# Designing a minibinder against a bacterial alpha-D-phosphohexomutase C-terminal domain-containing protein

Target sequence: MVKKGKSGAEEIEAMMTRFRNNPPSELAGSKVATLYDYASLKGHSFTEGEDFSLHMPTTSNVLQYYTEDQTKVSIRPSGTEPKIKFYIEVHVPNIHTVDDLRAAEAQALEKVEKIKASLGI

Starting minibinder: MKKKISLEEFIKELKKLNKKAKKSSKSSGGKISITYFIELNPGSNEIVLKSFAILFSFPNEEDEKKIIEYIYKSLDNVEDFEEFKEFFEEFQ

This is the structural model for those sequences.
């Protein structure tokens, strides 16, 4: 039996399931050290091989990856639109001038493209 | 009414966030966090990419001012900054 195509909401749920159950081992070449799952209020340390509890007042459908090089990727579906948001935080050292910031932005954007590839987006 | 944040208010809010980021990340000295917002609609090819930089450390006072003013001028609208603040406060 041939099914019709998925809705935008179904595609987003499938993406969240993938990110939750099959996280990438690396993002832009840096190992994923920690997964935070705010829906279950559980964290997992890949470095220690241990689960731990998150202490939040409520649950949220949010996943966070934290890498060894301190990159943080947060993944949140929109509650009102068929969209999914990624918040990719990268760190660039040795910033003292506006020119340093411009160079850092170029470096970070290159890293973001590699992170997108690692996530399959 | 205007939705744009003033430079003075922006500096105040950015310094609050930067103080929290230092505690959360334990980063120090000459480091900048840049957050990229990627919005994906799986039913289309639309991808929206925006960025916002937060300082983890401050160069000398004059250079700090220039960097903050640059970030402020790069801000497309106040709603993106408010979304970032809400997310950062909740999931830092």
């Amino acid at each position: 039996m041939v099914k019709k195509g998925k809705s935008g909401a179904e595609e987003i749920e499938a993406m969240m399931t993938r990110f939750r159950n099959n996280p990438p081992s690396e993002l832009a070449g840096s190992k994923v050290a920690t997964l935070y799952d705010y829906a279950s209020l559980k964290g997992h340390s890949f470095t220690e091989g241990e689960d731990f509890s998150l202490h939040m007042p409520t649950t949220s459908n949010v996943l966070q990856y934290y890498t060894e090089d301190q990159t943080k990727v947060s993944i949140r579906p929109s509650g009102t639109e068929p969209k999914i948001k990624f918040y990719i935080e990268v760190h660039v050292p040795n910033i003292h001038t506006v020119d340093d910031l411009r160079a850092a932005e170029a470096q970070a954007l290159e890293k973001v493209e590699k992170i997108k590839a690692s996530l399959g987006i | 009414m205007k939705k744009k944040i003033s430079l003075e208010e922006f500096i105040k809010e950015l310094k609050k966030l930067n103080k929290k980021a230092k505690k959360s990340s334990k980063s120090s000295g000459g480091k900048i966090s840049i957050t990229y917002f990627i919005e994906l609609n799986p039913g289309s090819n639309e991808i929206v990419l925006k960025s916002f930089a937060i300082l983890f450390s401050f160069p000398n006072e004059e250079d700090e001012k220039k960097i903050i003013e640059y970030i402020y001028k790069s801000l497309d609208n106040v709603e993106d900054f408010e979304e970032f603040k809400e997310f950062f406060e909740e999931f830092q």

All structures and binding outcomes here are computed predictions, and none was measured experimentally.

## Step 1

The substitutions G30P and L40I came out behind the starting sequence in the prediction. Binder Gly30 had formed backbone hydrogen bonds with target Asn94 and Ile95, whereas proline only grazed Asn94. On the binder's first strand, Ile40 kept leucine's backbone bond to target Ile84 but no longer reached Met15. Either loss could have contributed.

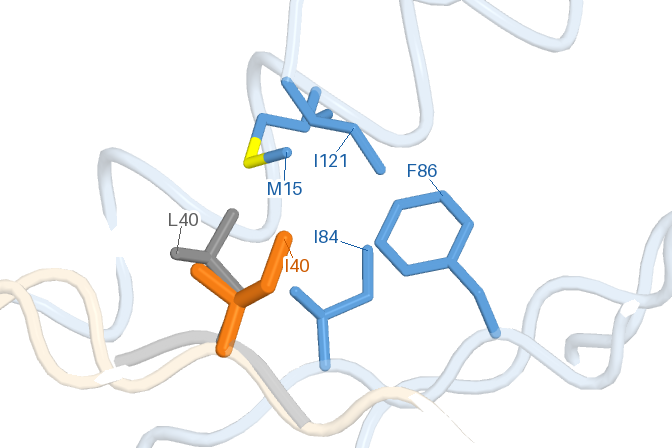
L40I beside target Met15, Ile84, Phe86 and Ile121, with the old side chain gray, the new one orange and target residues blue. The close-ups each come from a single predicted structure, whose polar contacts are dashed; the description keeps to bonds found in a majority of the models.

## Step 2

With K31A, I32L and I67L, predicted binding was about unchanged, and the parent sequence stayed. Binder Ala31 gave up most of lysine's contact with target His91. Leu32 added target Ala104 to its neighbors, and Leu67, on the binder's second helix, reached target Leu101. Small gains and losses may have cancelled.

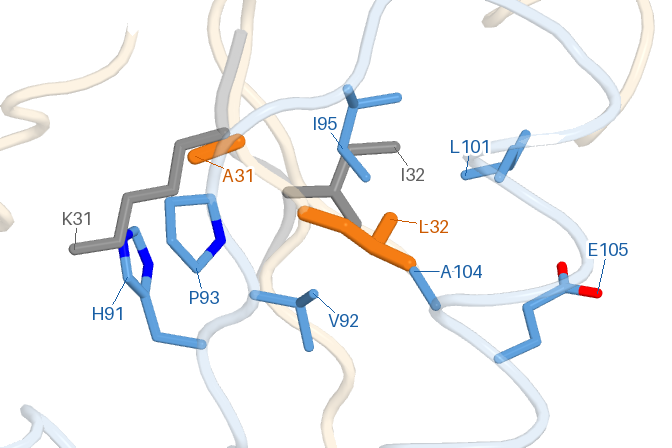
I32L and K31A near target His91, Val92, Ile95, Leu101 and Ala104.

## Step 3

S33F, F87M and F91M together fell far behind in the prediction. The model could not place this binder reliably, so only the old contacts offered clues. Binder Ser33 had hydrogen-bonded to target Glu89, which phenylalanine's side chain cannot do. On the binder's third helix, Phe87 had rested against target Ser74 and Tyr87, and Phe91 against target Tyr38, Ser60 and Val62. Flexible methionines may have replaced those flat rings poorly.

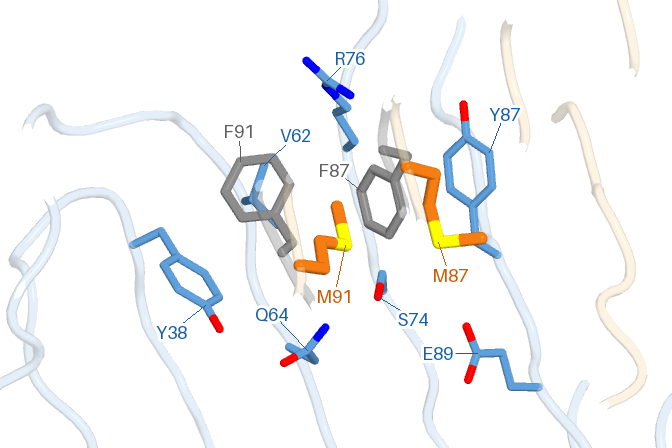
F91M and F87M with target Tyr38, Val62, Ser74 and Tyr87.

## Step 4

F87H alone weakened predicted binding. Binder His87 still met target Tyr87 but lost Ser74, and nearby binder Phe91 lost target Ser60. This patch of the target's sheet appeared to prefer the larger, more hydrophobic phenyl ring.

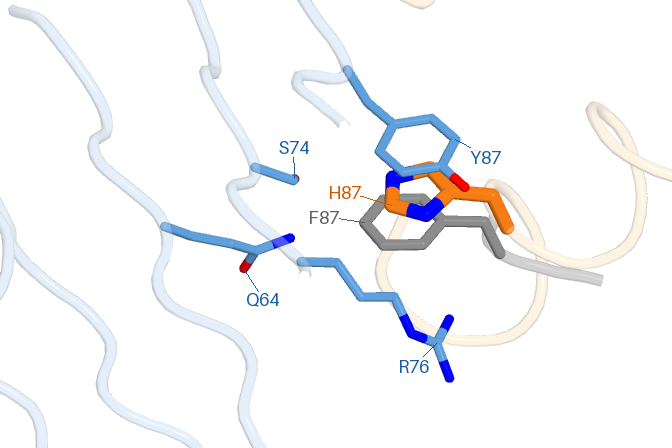
F87H beside target Ser74 and Tyr87.

## Step 5

Pairing G30P with Y36F left the design behind its parent in the prediction. Binder Pro30 kept a backbone bond to target Asn94 and touched His96, but lost the bond to Ile95. Phe36 retained tyrosine's packing against target Ala108, Leu109 and Val112. Lacking a hydroxyl, it could not hydrogen-bond to that helix's backbone at Glu105 and Leu109, a plausible part of the cost.

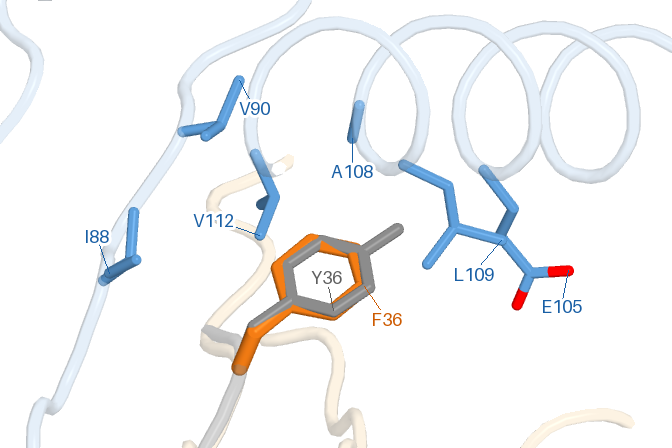
Y36F against target Glu105, Ala108, Leu109 and Val112.

## Step 6

Predicted binding was much weaker with S33K, T35I and F87D. No dependable bound arrangement emerged. The substitutions removed binder Ser33's hydroxyl, a partner of target Glu89, enlarged the lightly engaged binder Thr35, and put a carboxylate where a ring had covered target Tyr87. Burying that charge could be costly, though the effects were not separable.

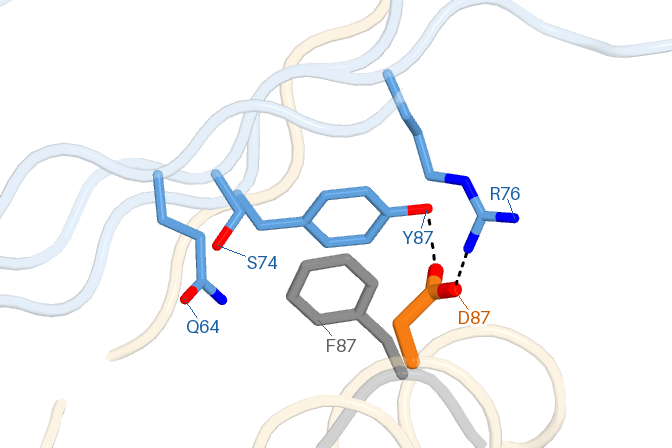
F87D with target Ser74, Arg76 and Tyr87.

## Step 7

I32L combined with E83A came out behind in the prediction. Binder Leu32 made the same contacts as isoleucine, with target Val92, Ile95 and Leu101. Ala83, on the binder's third helix, lost glutamate's salt bridge to target Lys85 and hydrogen bond to target Tyr87. Since I32L had been tolerated in step 2, those polar losses seemed the likelier cause.

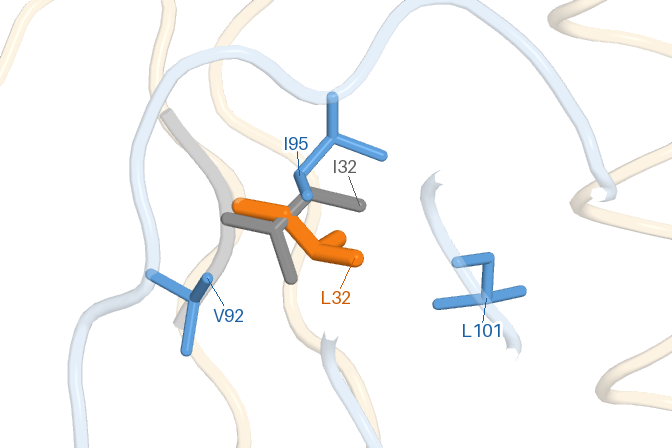
I32L beside target Val92, Ile95 and Leu101.

## Step 8

I32A, F37K and P42F came out ahead in the prediction, and this design became the parent sequence. In the loop after the binder's first strand, Pro42 had touched only target Glu11 and Ile12. Phe42 also reached Met15, Pro82 and Ile84, and formed a backbone hydrogen bond with Pro82. Unlike proline, it has both a backbone NH to donate and a large ring.

The other changes looked less helpful. Binder Ala32 kept its backbone bond to target Val92 but shed its side-chain packing. Lys37 still lay against target Tyr87, now with its charge near target Lys85, and binder Glu39 lost its salt bridge to that lysine. Phe42 was therefore the most plausible source of the gain, although it was not tested alone.

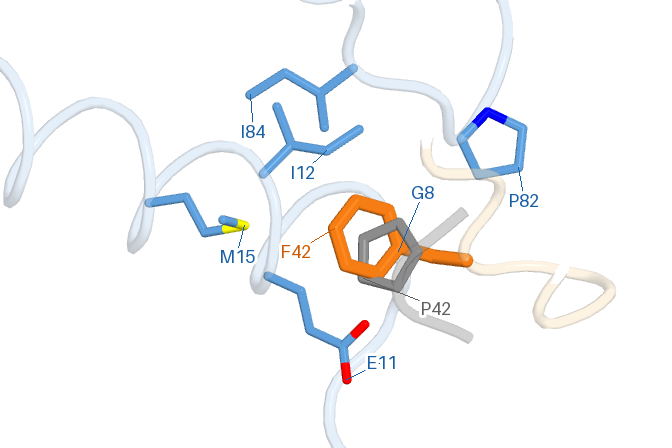
P42F among target Glu11, Ile12, Met15, Pro82 and Ile84.

## Step 9

Adding G30P and I67L strengthened predicted binding, and both were carried forward. Binder Pro30 this time preserved the backbone bonds to target Asn94 and Ile95 while touching His96. Binder Ile67 had been contacting only target Thr97, but leucine also reached Ile95, Val98 and Leu101, perhaps covering surface vacated by I32A. Both substitutions had appeared earlier without a gain, so their value probably depended on the surrounding sequence.

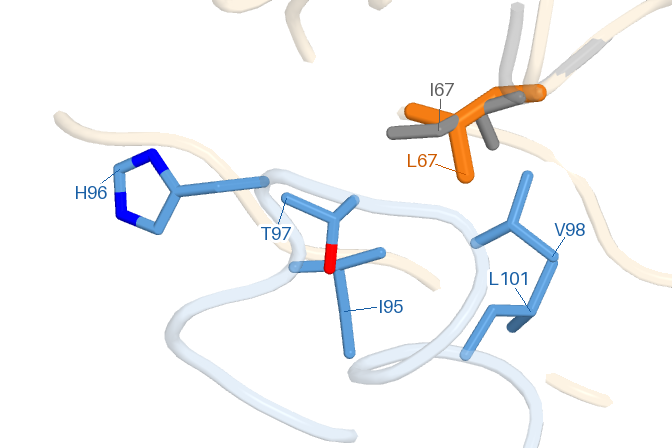
I67L facing target Ile95, Thr97, Val98 and Leu101.

## Step 10

T35V, L55Y and F91K put the design far behind its parent in the prediction. Binder Val35 added contact with target Glu89, while Tyr55, on the second strand, had no lasting partner where leucine had brushed target Ile95. The clearest loss was binder Phe91's packing with target Tyr38, Val62, Gln64 and Arg76. Lysine made almost no contact, possibly being repelled by target Lys72 and Arg76.

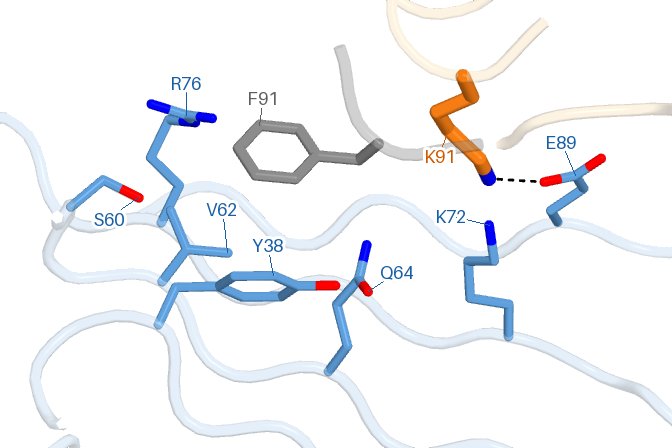
F91K with target Tyr38, Val62, Gln64, Lys72 and Arg76.

## Step 11

D63K made no real difference to predicted binding and was not kept. On the binder's second helix, aspartate and lysine alike only skimmed target His96. Tolerance of a charge reversal suggested that this position lay at the margin of the interface.

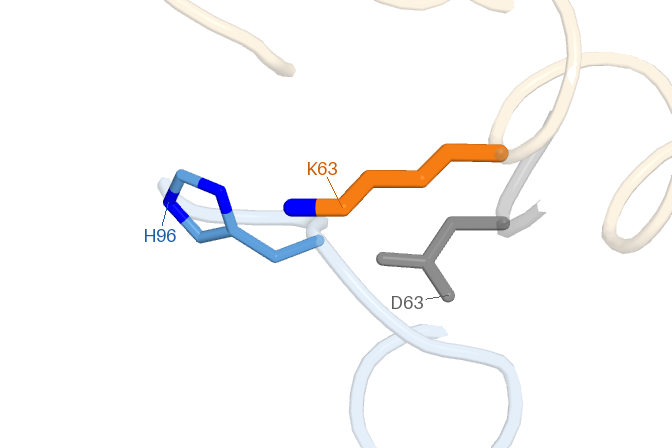
D63K near target His96.

## Step 12

The prediction placed P30K, Y36V and I38V behind the parent sequence. Binder Lys30 and Val38 kept their predecessors' contacts. Val36 still paired with the backbone of target Ile88, but lost Ala108 and the hydrogen bond to Glu105. Valine was probably too short to span the gap from the target's strand to its helix.

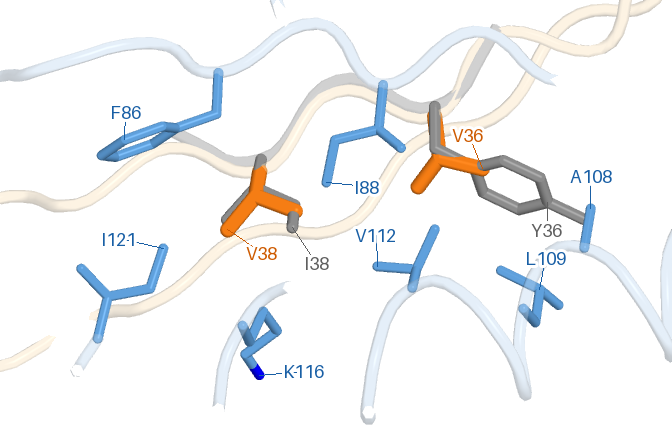
Y36V and I38V with target Phe86, Ile88, Ala108, Val112 and Lys116.

## Step 13

With I38W, L67V and Y70E, predicted binding was far weaker. Binder Trp38 lay against target Ile88 and Val112 and lost the backbone bond to Phe86, suggesting that its bulk disturbed the strand pairing. On the binder's second helix, Val67 largely withdrew from target Thr97, Val98 and Leu101. Binder Glu70 gained a salt bridge to target Arg102 but lost tyrosine's packing and hydrogen bond with Glu105.

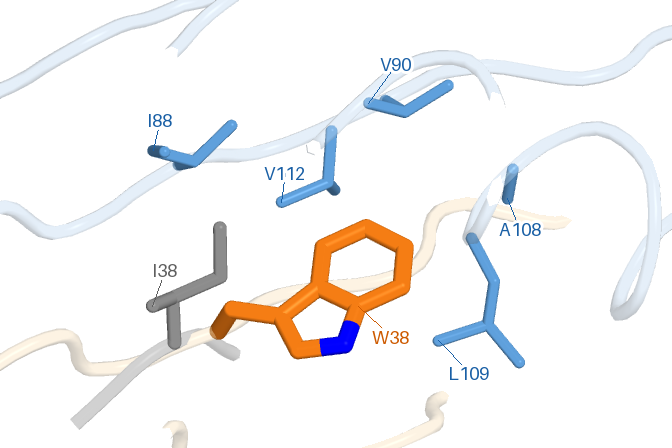
I38W near target Ile88 and Val112, with the old binder laid onto the new pose.

## Step 14

T35D by itself came out far behind in the prediction. Binder Thr35 had leaned on target Tyr87, whereas aspartate sat close to the like charge of target Glu89. Binder Pro30 and Tyr36 also lost hydrogen bonds, to target Ile95 and Glu105 respectively. Repulsion, together with aspartate's poor fit in β-strands, likely unsettled the pairing.

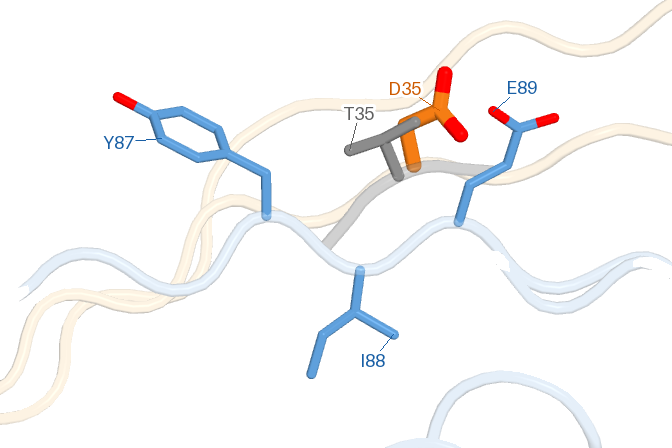
T35D beside target Tyr87, Ile88 and Glu89.

## Step 15

Y36F with E39Y gave much weaker predicted binding. Binder Phe36 again kept its hydrophobic contacts but lost the hydrogen bond to the backbone of target Glu105. Binder Tyr39 still touched target Lys85 but could not replace glutamate's salt bridge to Lys83. Both changes removed polar links, and their shares of the loss were unresolved.

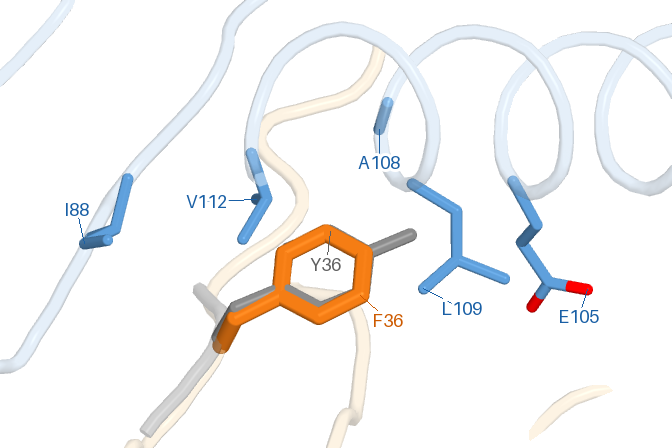
Y36F with target Ile88, Glu105, Ala108, Leu109 and Val112.

## Step 16

The combination of T35V, I71V and F91L trailed the parent sequence in the prediction. Binder Val35 touched target Tyr87 and Glu89, while the shortened Val71 on the second helix scarcely reached target Leu101. Binder Leu91 kept a backbone bond to target Lys72 but none of phenylalanine's packing, hinting that hydrophobicity alone was insufficient there.

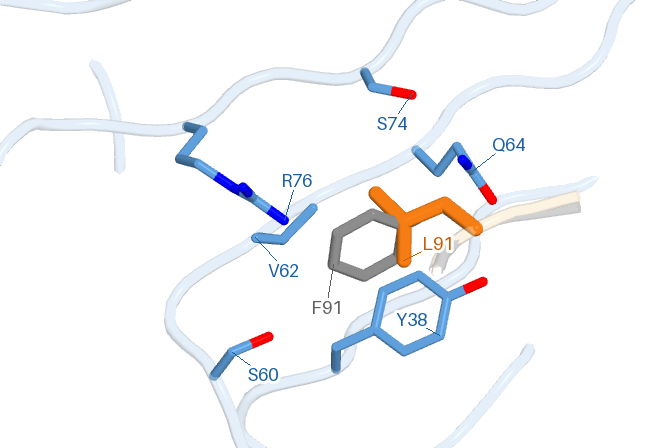
F91L with target Tyr38, Val62, Gln64 and Arg76.

## Step 17

K31S produced stronger predicted binding and was adopted into the parent sequence. Binder Ser31 kept lysine's contact with target Pro93 and added a hydrogen bond to target His91, while binder Ile34 gained contact with target Ala108. The short hydroxyl side chain seemed well placed for the histidine. Alanine, tried among other changes in step 2, could offer no such bond.

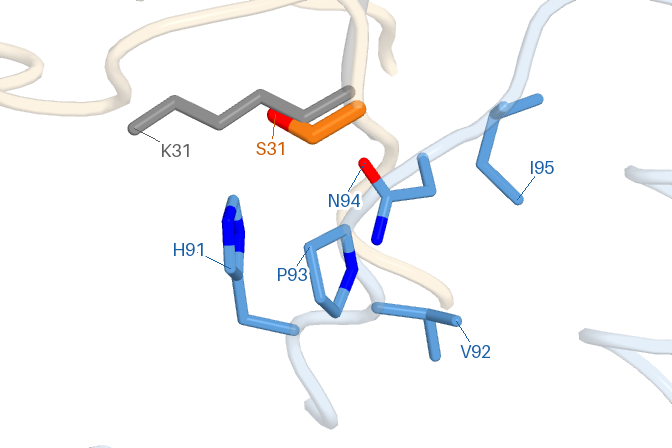
K31S beside target His91 and Pro93.

## Step 18

Y36R and E39Q came out behind in the prediction. Binder Arg36 still contacted target Leu109 and Val112, but lost Ala108 and the hydrogen bond to Glu105. Neutral Gln39 lost the salt bridge to target Lys83. As in step 15, the result suggested a need for the tyrosine, the acid or both.

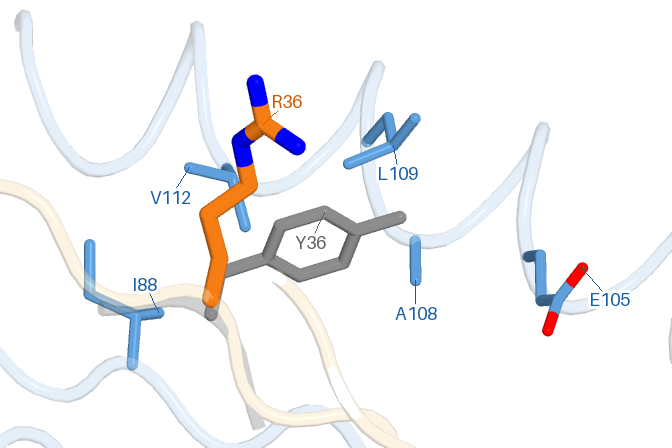
Y36R against target Glu105, Ala108, Leu109 and Val112.

## Step 19

L40I, N41D and D63K left predicted binding about level, so the parent sequence stood. Binder Ile40 held on to target Ile84 but lost Phe86 and Ile121. Asp41 touched target Lys83 as asparagine had, without a salt bridge, and binder Lys63 remained peripheral. New hydrogen bonds, from binder Ser33 to target His91 and from binder Phe91's backbone to target Lys72, may have offset the lost packing.

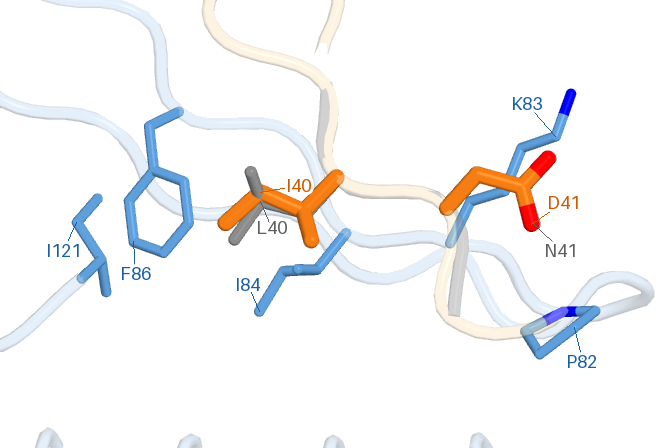
L40I and N41D with target Lys83, Ile84, Phe86 and Ile121.

## The final design and what the target favors

The best design came from step 17 and carried G30P, K31S, I32A, F37K, P42F and I67L. Its predicted binding was far stronger than the starting sequence's, and its interface was modelled with confidence.

Final sequence: MKKKISLEEFIKELKKLNKKAKKSSKSSGPSASITYKIELNFGSNEIVLKSFAILFSFPNEEDEKKLIEYIYKSLDNVEDFEEFKEFFEEFQ

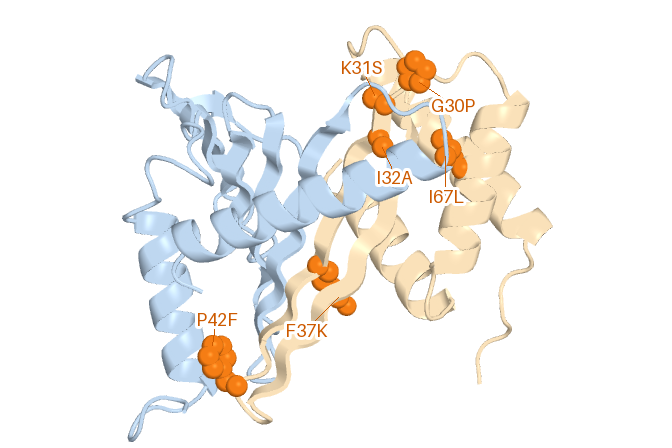
The final complex, with the target pale blue, the binder pale orange and side chains that differ from the start as orange spheres.

The predictions favored a binder strand that extended the target's sheet, with binder positions 32, 34, 36, 38 and 40 pairing along target Val92 to Ile84. On one face, they favored aliphatic side chains at 34, 38 and 40, and Tyr36 for both packing and hydrogen bonding against the target's helix. Alanine sufficed at 32. Polar links came from binder Ser31 to target His91, binder Ser33 to target Glu89, and binder Glu39 to target Lys83. At the strand's ends, binder Pro30 suited the later designs, and Phe42 filled the site beside target Ile12, Met15 and Pro82.

On the binder's helices, the favored set was Leu67, Tyr70 and Ile71 around target Leu101, acidic Glu83 and Glu90 opposite target Lys85 and Arg76, and phenylalanines at 87 and 91. Binder position 63 tolerated either charge.

The clearest things to avoid, each shown by a single substitution in the predictions, were aspartate at binder position 35 and histidine at 87. Combined substitutions also argued, less directly, against replacing binder Ser33, Tyr36 or Phe91, removing the acids at 39 and 83, putting tryptophan at 38, or shortening 67 and 71.